Substitutions in a minibinder against a Sphingomonas PEP-CTERM protein

The target is an FxDxF family PEP-CTERM protein from Sphingomonas.

Target sequence: MTNVLRFAAALALSTGLATGASAAVITPQIDGNAGSFANPTVQCTPTVNSCPSGQSFTDTVTFTTPTGYNSVSSILNSTYNTSNPLTNLNFNSVVLNNSVSNYSFNIANGVFDSASREMIPLIANATNVLTINGTTFGDASYSGTLSFGATPAVPEPATWALMLLGFGAVGFSMRRRNSQQLLTQMA

Starting binder sequence: DYSLYKGEAEVEVGDEIYLVKQYRFSRKTLKESEKIFKKNIKLMFANKKKPKIKNIKFKLIKKQ

Structure prediction before any mutation:
């Protein structure tokens, strides 16, 4: 069986059982220090390809902390249909529960939507639940990545945030003479 | 320790074109990370009829 059929079968079982608020229950594919997951169809209720008012959805991604790792960095991304741009989705809230605490993701919505958080601590052998709340306008999908680490699970404000602050500080210093450099958006 | 990558692709489904843009944290090489990206695109379009994946781009954005 191909990975496509296995993933589709799991999603079909989840959506068939949870047609209410918790529509999909997703198990990520984990290979060493990398995990991947997707919901290939986030449709409106009743099952239609388009709902201009939008409808809320709630999906969960459940996984056990892989042996030998104590942290995870994660990014979710949505797709964009150029032929029907009104049929997309937005992320409203993304939270990882590591069996002890909740860790909210930083959400950036636009033409391409994303949600991310770095260096979330994980408990050995614990069940982790990533809860994804969003709004679908039909015929939408998203994917996500998990990058597991074995470093101490101290959330540094540093790695992601310092890169942003570092670029900002340089831009701000130069901005006193040239305001357009504050618009550098690349991180 | 880990890197940030950006993957882009176009996926044709009949007359429709989907744009995929995905950022990934990865502790794997660029080559291994691109392979995972391609696999993940197939999962994203598993429910679509005969998707054709085109114009795949995958690059390193920042190294830690």

All structures and outcomes here are computed predictions, plausible but untested by experiment.

What does Tyr18Phe/Arg27Tyr do to the starting binder, whose Tyr18 hydrogen-bonds to target Asn81 and Asp139 and whose loop residue Arg27 rests on target Asn33 and Gly149? Predicted binding is greatly improved, and this variant becomes the running best. Phe18 stays against Asn81 without the hydrogen bonds, while Tyr27 lies on target Phe148 and Gly149. The new aromatic contact may explain the gain, though neither substitution is tested alone.

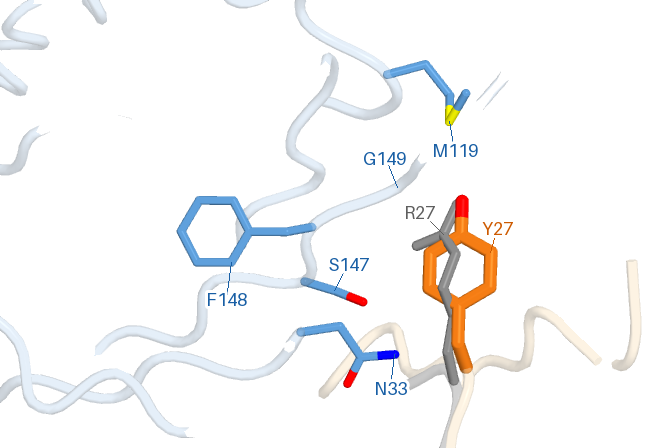
Arg27Tyr near target Asn33, Phe148 and Gly149, with the old side chain gray, the new one orange and target residues blue. Dashes in these pictures mark polar contacts in a single prediction; only those that persist from model to model count as bonds in the text.

In the binder's helix, Leu43 contacts target Gln29, and Phe45 grazes target Pro40 and Thr79. How does Leu43Thr/Phe45Tyr fare? The modelled interaction gets weaker, so the pair is dropped. Both positions keep their neighbors, but binder Lys28 and Asn47 lose their packing against target Ala34 and Pro40, perhaps because the more polar helix sits differently.

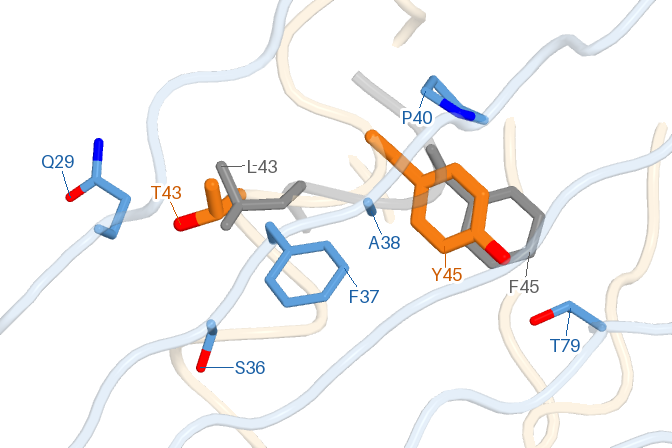
Leu43Thr/Phe45Tyr with target Gln29, Pro40 and Thr79.

What follows from Gln22Ser/Lys50Asp, given that strand residue Gln22 hydrogen-bonds to target Ser143 and touches Thr145, while Lys50 has no lasting contact? Predicted binding is essentially unchanged, and the running best stands. Ser22 bonds to target Asn77 instead, so one polar contact may be compensating for another.

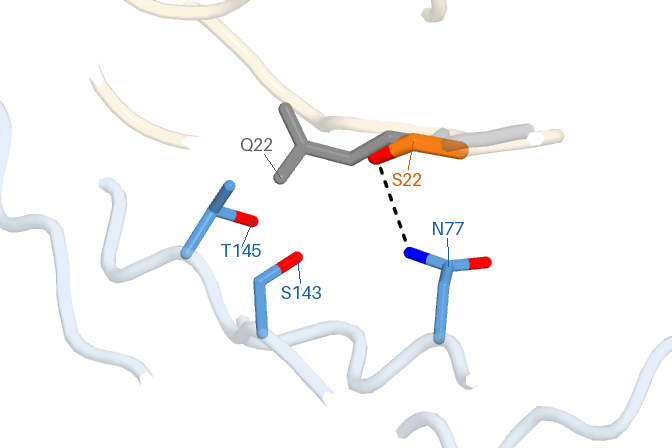
Gln22Ser among target Asn77, Ser143 and Thr145.

Does Leu43Phe/Phe45Met matter, replacing the leucine beside target Gln29 and the ring that skims target Pro40 and Thr79? It is predicted to destabilize the complex and is set aside. Phe43 additionally reaches target Phe37, while Met45 finds no steady partner. These contacts do not clearly explain the loss.

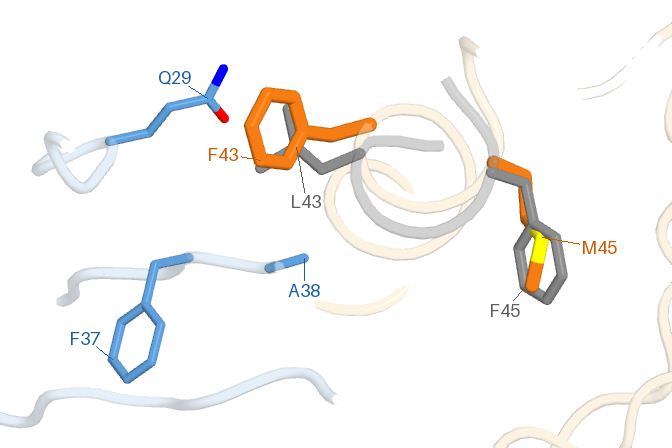
Leu43Phe/Phe45Met near target Gln29 and Phe37, with the old binder overlaid on the new pose.

Binder Ile17 bonds through its backbone to target Thr82 and Ser83, Phe18 touches target Asn81, Tyr27 covers target Phe148 and Gly149, and Asn47 meets target Pro40 and Thr41. What happens with Ile17His/Phe18Ser/Tyr27Gln/Asn47Arg? Computed binding goes down, and none is kept. His17 adds hydrogen bonds and Arg47 stays against the same residues, but Ser18 makes little contact and Gln27 turns to bond with target Asn33. Lost aromatic packing plausibly outweighs the new polar contacts.

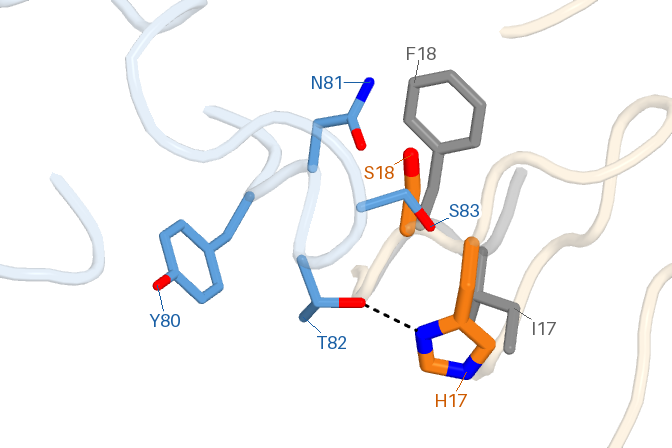
Ile17His/Phe18Ser along target Tyr80, Asn81, Thr82 and Ser83.

How does the binder's loop take Tyr27Leu/Lys28Pro, where Tyr27 lies on target Phe148 and Gly149, and Lys28 bonds to target Asn33 and touches Ala34? The modelled interaction gets much weaker, and the variant is discarded. Both new residues merely brush Asn33. Leucine probably cannot replace the flat ring, and proline may also distort the loop.

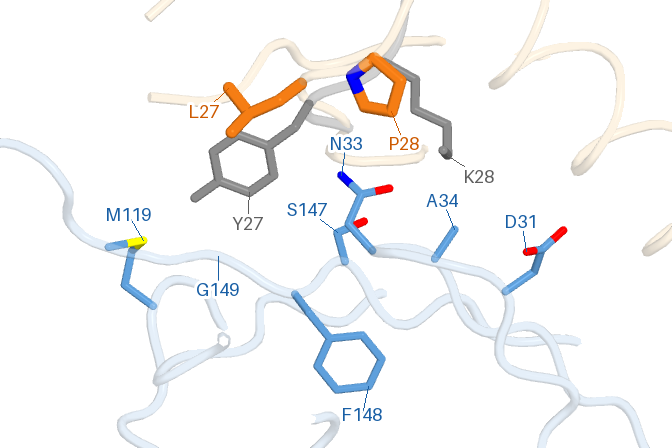
Tyr27Leu/Lys28Pro beside target Asn33, Ala34, Phe148 and Gly149.

On the binder's strand, Arg24 hydrogen-bonds to target Ser36 and leans on Thr145, whereas helix residue Lys38 has no stable target contact. What is the effect of Arg24Gln/Lys38Leu? It is predicted to stabilize the complex greatly, and both substitutions join the running best. Gln24 keeps the Thr145 contact, binder Asn40 now bonds to Ser36, and binder Tyr27 extends onto target Ser147. A shorter, neutral side chain may let its neighbors settle closer, although Leu38 could contribute by favoring the helix.

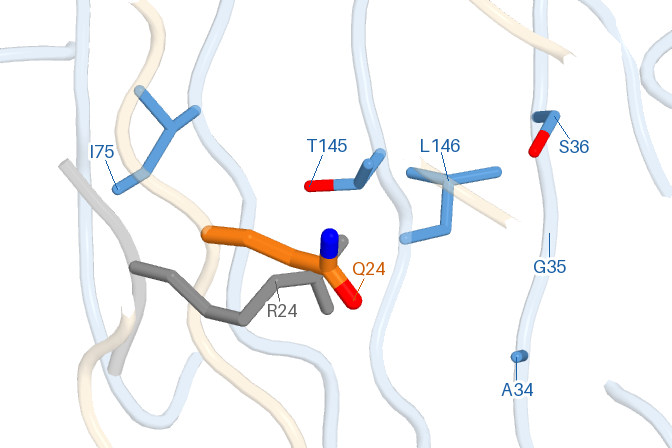
Arg24Gln near target Ser36 and Thr145.

What about Asn47Gly/Ile56Lys, when Asn47 touches target Pro40 and bonds to Thr41, and Ile56 makes no regular contact? The pair is predicted to be harmless, but is not carried forward. Neither new residue engages the target, suggesting that the contacts of Asn47 are dispensable.

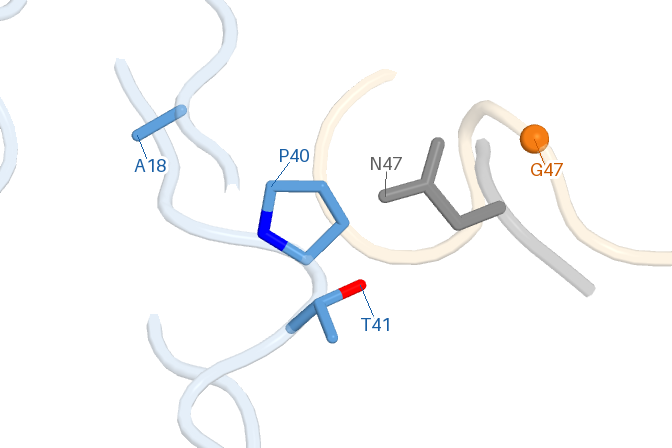
Asn47Gly beside target Pro40 and Thr41.

Binder Glu16 bonds to target Asn81 and Asn84, Phe25 sits on target Ser73, Ser74, Ile75 and Glu118, Met44 meets target Thr79, Tyr142 and Ser143, and Lys48 forms a salt bridge with target Asp139. Where does Glu16Val/Phe25Tyr/Met44Gln/Lys48Gly lead? Computed binding goes down sharply, leaving the running best in place. The variant cannot be placed reliably on the target, so its contacts are unknown and no single substitution can be blamed.

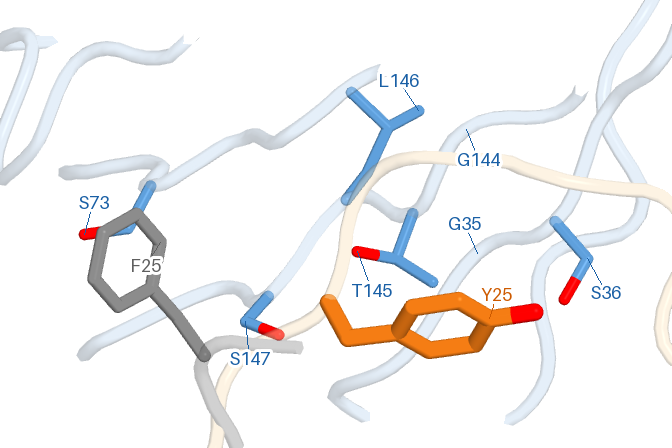
Phe25Tyr near target Ser73, Thr145 and Ser147, with the variant superimposed on the earlier design's pose.

What does Glu16Phe/Phe25Leu do, replacing the glutamate bonded to target Asn81 and Asn84 and the ring over target Ser73 to Ile75? Predicted binding is reduced, and the pair is rejected. Phe16 only rests on target Ser83, Leu25 misses target Ser74, and binder Ile17 loses its backbone bond to Ser83. Either the missing hydrogen bonds or the smaller packing surface could be responsible.

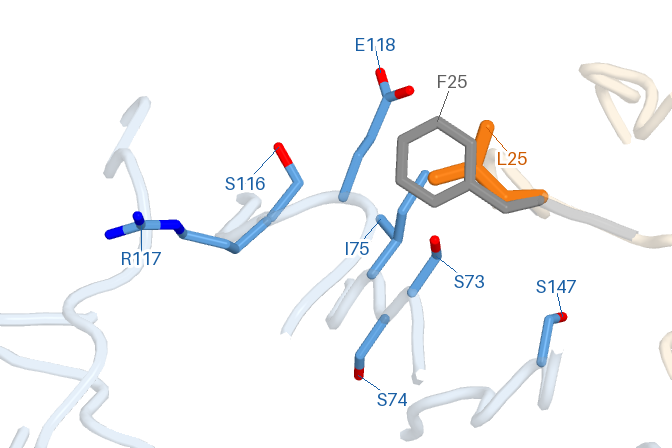
Phe25Leu against target Ser73, Ser74, Ile75 and Glu118.

With Glu16 bonded to those same asparagines and Tyr27 spanning target Ser147 to Gly149, how does Glu16Asp/Tyr27Lys compare? It is predicted to be harmful and is not kept. Asp16 touches target Asn81 and Ser83 without hydrogen bonding, and Lys27 only skims the tyrosine's patch. Aspartate may be too short despite its matching charge, and lysine offers no flat face.

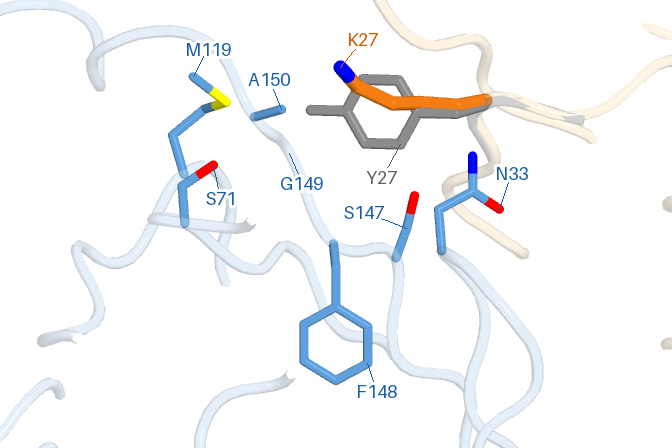
Tyr27Lys by target Ser147, Phe148 and Gly149.

Binder Tyr2 bonds to target Ser73 and Glu118 and touches Met119, Asp15 grazes target Ser83, Gln22 contacts target Asn77 and Ser143, and Lys42 has no steady partner. What comes of Tyr2Phe/Asp15Asn/Gln22Ser/Lys42Asp? The modelled interaction gets stronger, and all four enter the running best. Phe2 and Ser22 keep their packing but lack the old hydrogen bonds, while Asn15 and Asp42 remain peripheral. Binder Lys48 gains a bond to the backbone of target Pro40. The contacts leave the source of the gain unclear.

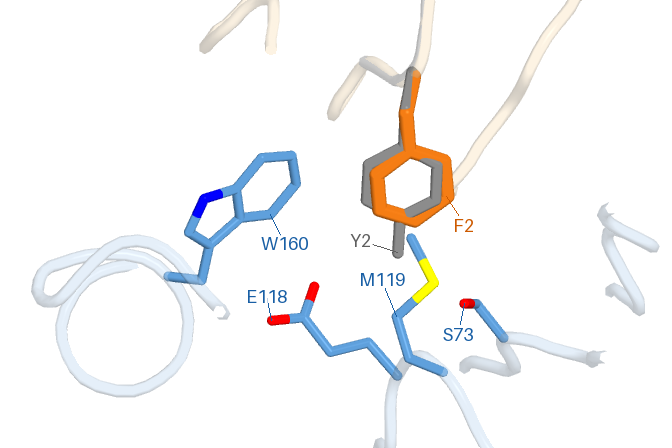
Tyr2Phe near target Ser73, Glu118 and Met119, with the old binder overlaid on the new pose.

How does the strand respond to Glu16Pro/Ser26Arg, with Glu16 bonded to target Asn81 and Asn84 and Ser26 just reaching target Ser147? Predicted binding is greatly reduced, so neither stays. Arg26 bonds to target Asn33, but Pro16 hardly makes contact, the binder shifts, and its Ile17 and Tyr23 lose backbone bonds to target Ser83 and Asn77. Proline, being rigid and unable to donate a hydrogen bond, may upset the strand's alignment.

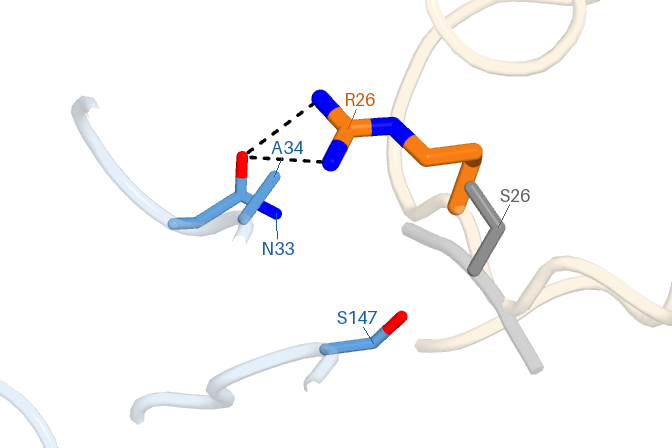
Ser26Arg near target Asn33, Ala34 and Ser147.

Binder Tyr23 and Phe25 both press on target Ile75. What results from Tyr23Asn/Phe25Gln? The pair is predicted to destabilize the complex severely and is dropped. Asn23 scarcely reaches Ile75, while Gln25 still touches it and bonds to target Glu118. Farther along, binder Ile17 loses its backbone pairing with target Thr82. Polar amides are probably poor replacements for rings covering a hydrophobic side chain.

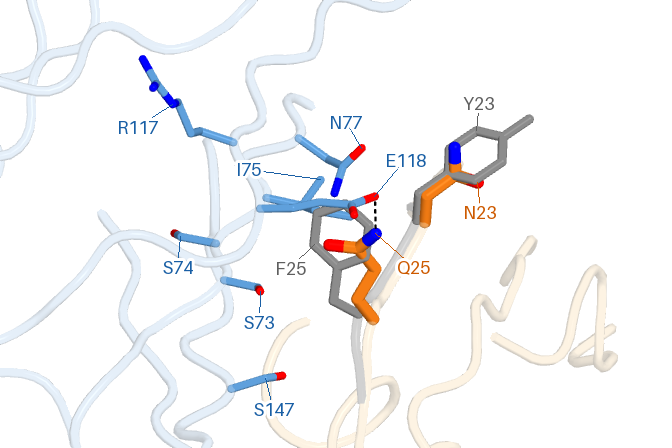
Tyr23Asn/Phe25Gln with target Ile75, Asn77 and Glu118.

Binder Leu19 pairs with the backbone of target Tyr80 and touches Thr82, Phe112 and Phe172, while binder Phe18, Ser22 and Asn47 meet target Asn81, Asn77 and Pro40, respectively. What does Phe18Tyr/Leu19Pro/Ser22Phe/Asn47Gly bring? Computed binding stays about level, and the running best is retained. The binder shifts, losing its pairing with target Tyr80 and Thr82, and Gly47 disengages. However, Pro19 makes a backbone bond to target Thr79, Tyr18 adds target Thr79 and Thr87, and Phe22 remains on Asn77. The new contacts may offset the lost ones.

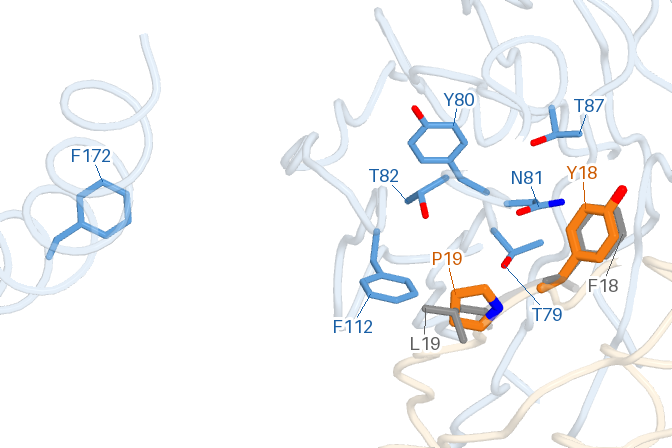
Phe18Tyr/Leu19Pro near target Thr79, Tyr80, Asn81 and Phe112.

Does Glu8Phe/Phe18Tyr make a difference, given that Glu8 only brushes target Phe172 and Phe18 rests on target Asn81? Predicted binding is about unchanged, and the variant is not adopted. Phe8 just grazes target Phe112, and Tyr18 adds a hydrogen bond to Asn81. Either ring seems acceptable at position 18.

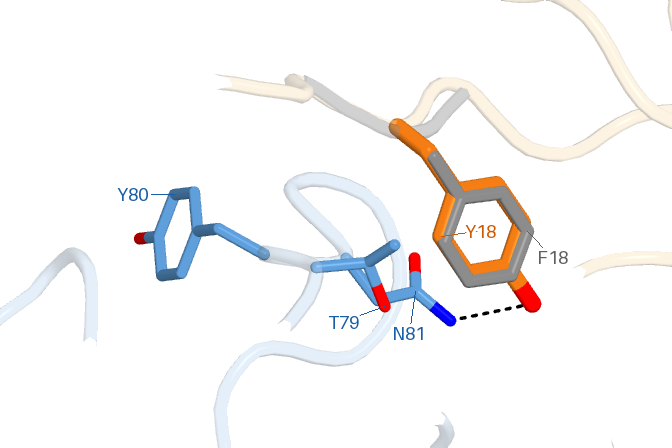
Phe18Tyr beside target Thr79, Tyr80 and Asn81.

Binder Met44 lies on target Thr79, Tyr142 and Ser143, Lys48 pairs with target Asp139, and Ile36 and Gln64 make only glancing contacts. How does Ile36Thr/Met44Gln/Lys48Arg/Gln64Trp turn out? The modelled interaction holds roughly steady, and the running best stays. Gln44 keeps the packing and bonds to target Ser141 and Ser143, Arg48 preserves the salt bridge, and Thr36 and Trp64 make little or no contact. Similar length at 44 and conserved charge at 48 likely explain the tolerance.

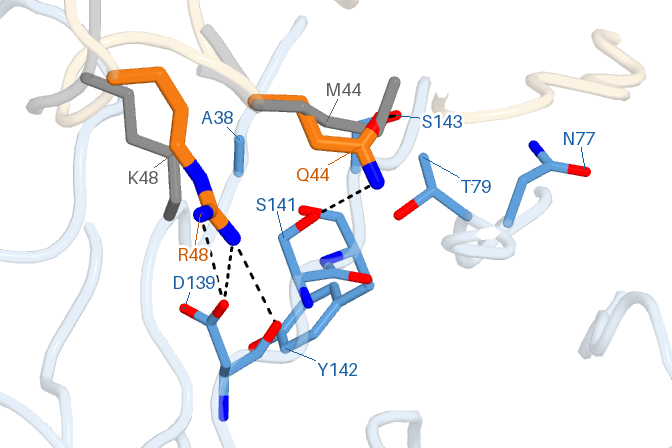
Met44Gln/Lys48Arg with target Thr79, Asp139, Ser141 and Ser143.

What happens under Ile17Thr/Leu43Asn, where Ile17 makes backbone bonds to target Thr82 and Ser83, and Leu43 now lies against target Ser36 and Phe37? It is predicted to be harmless, though it is not taken up. Thr17 keeps those bonds, as expected for contacts made by the main chain. Asn43 largely lets go and binder Asn40 loses its bond to Ser36, suggesting that these helix contacts are not essential here.

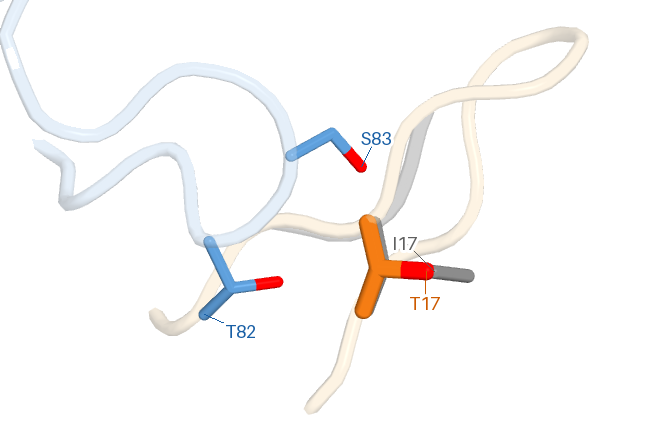
Ile17Thr beside target Thr82 and Ser83.

The best design overall carries Tyr2Phe/Asp15Asn/Tyr18Phe/Gln22Ser/Arg24Gln/Arg27Tyr/Lys38Leu/Lys42Asp. Its predicted binding is greatly improved over the start, and its interface is modelled with confidence.

Final binder sequence: DFSLYKGEAEVEVGNEIFLVKSYQFSYKTLKESEKIFLKNIDLMFANKKKPKIKNIKFKLIKKQ

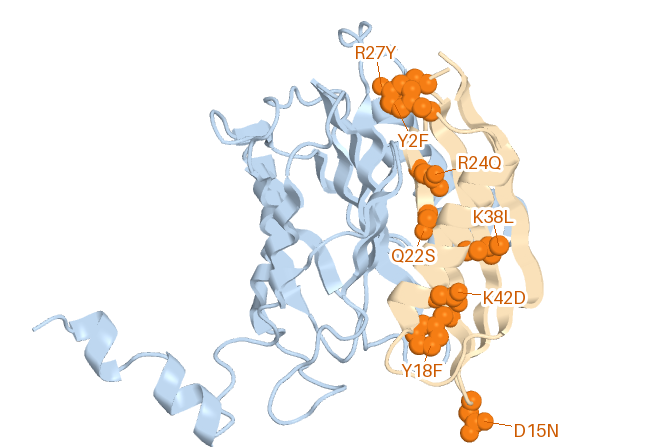
The whole final complex, with the target pale blue, the binder pale orange and side chains that differ from the start as orange spheres.

The predictions favor a binder strand, from Glu16 to Phe25, laid along target Ser73 to Asn84 and followed by an aromatic loop residue. Because substitutions come in groups, each positional preference is an inference. The strongest cases are for Tyr27 on target Ser147 to Gly149 and Phe25 on target Ile75, probably supported by Tyr23. Glutamate is favored at 16, where it reaches target Asn81 and Asn84, and glutamine at 24 is favored together with leucine at 38.

The modelled interface is more tolerant elsewhere, accepting isoleucine or threonine at binder position 17, phenylalanine or tyrosine at 18, several sizes at 22, methionine or glutamine at 44, glycine at 47, and lysine or arginine at 48 opposite target Asp139. The predictions argue against removing the rings at 23, 25 and 27, replacing Glu16, or altering Leu43 and Phe45 together, and they give no support to trading those rings for extra hydrogen bonds.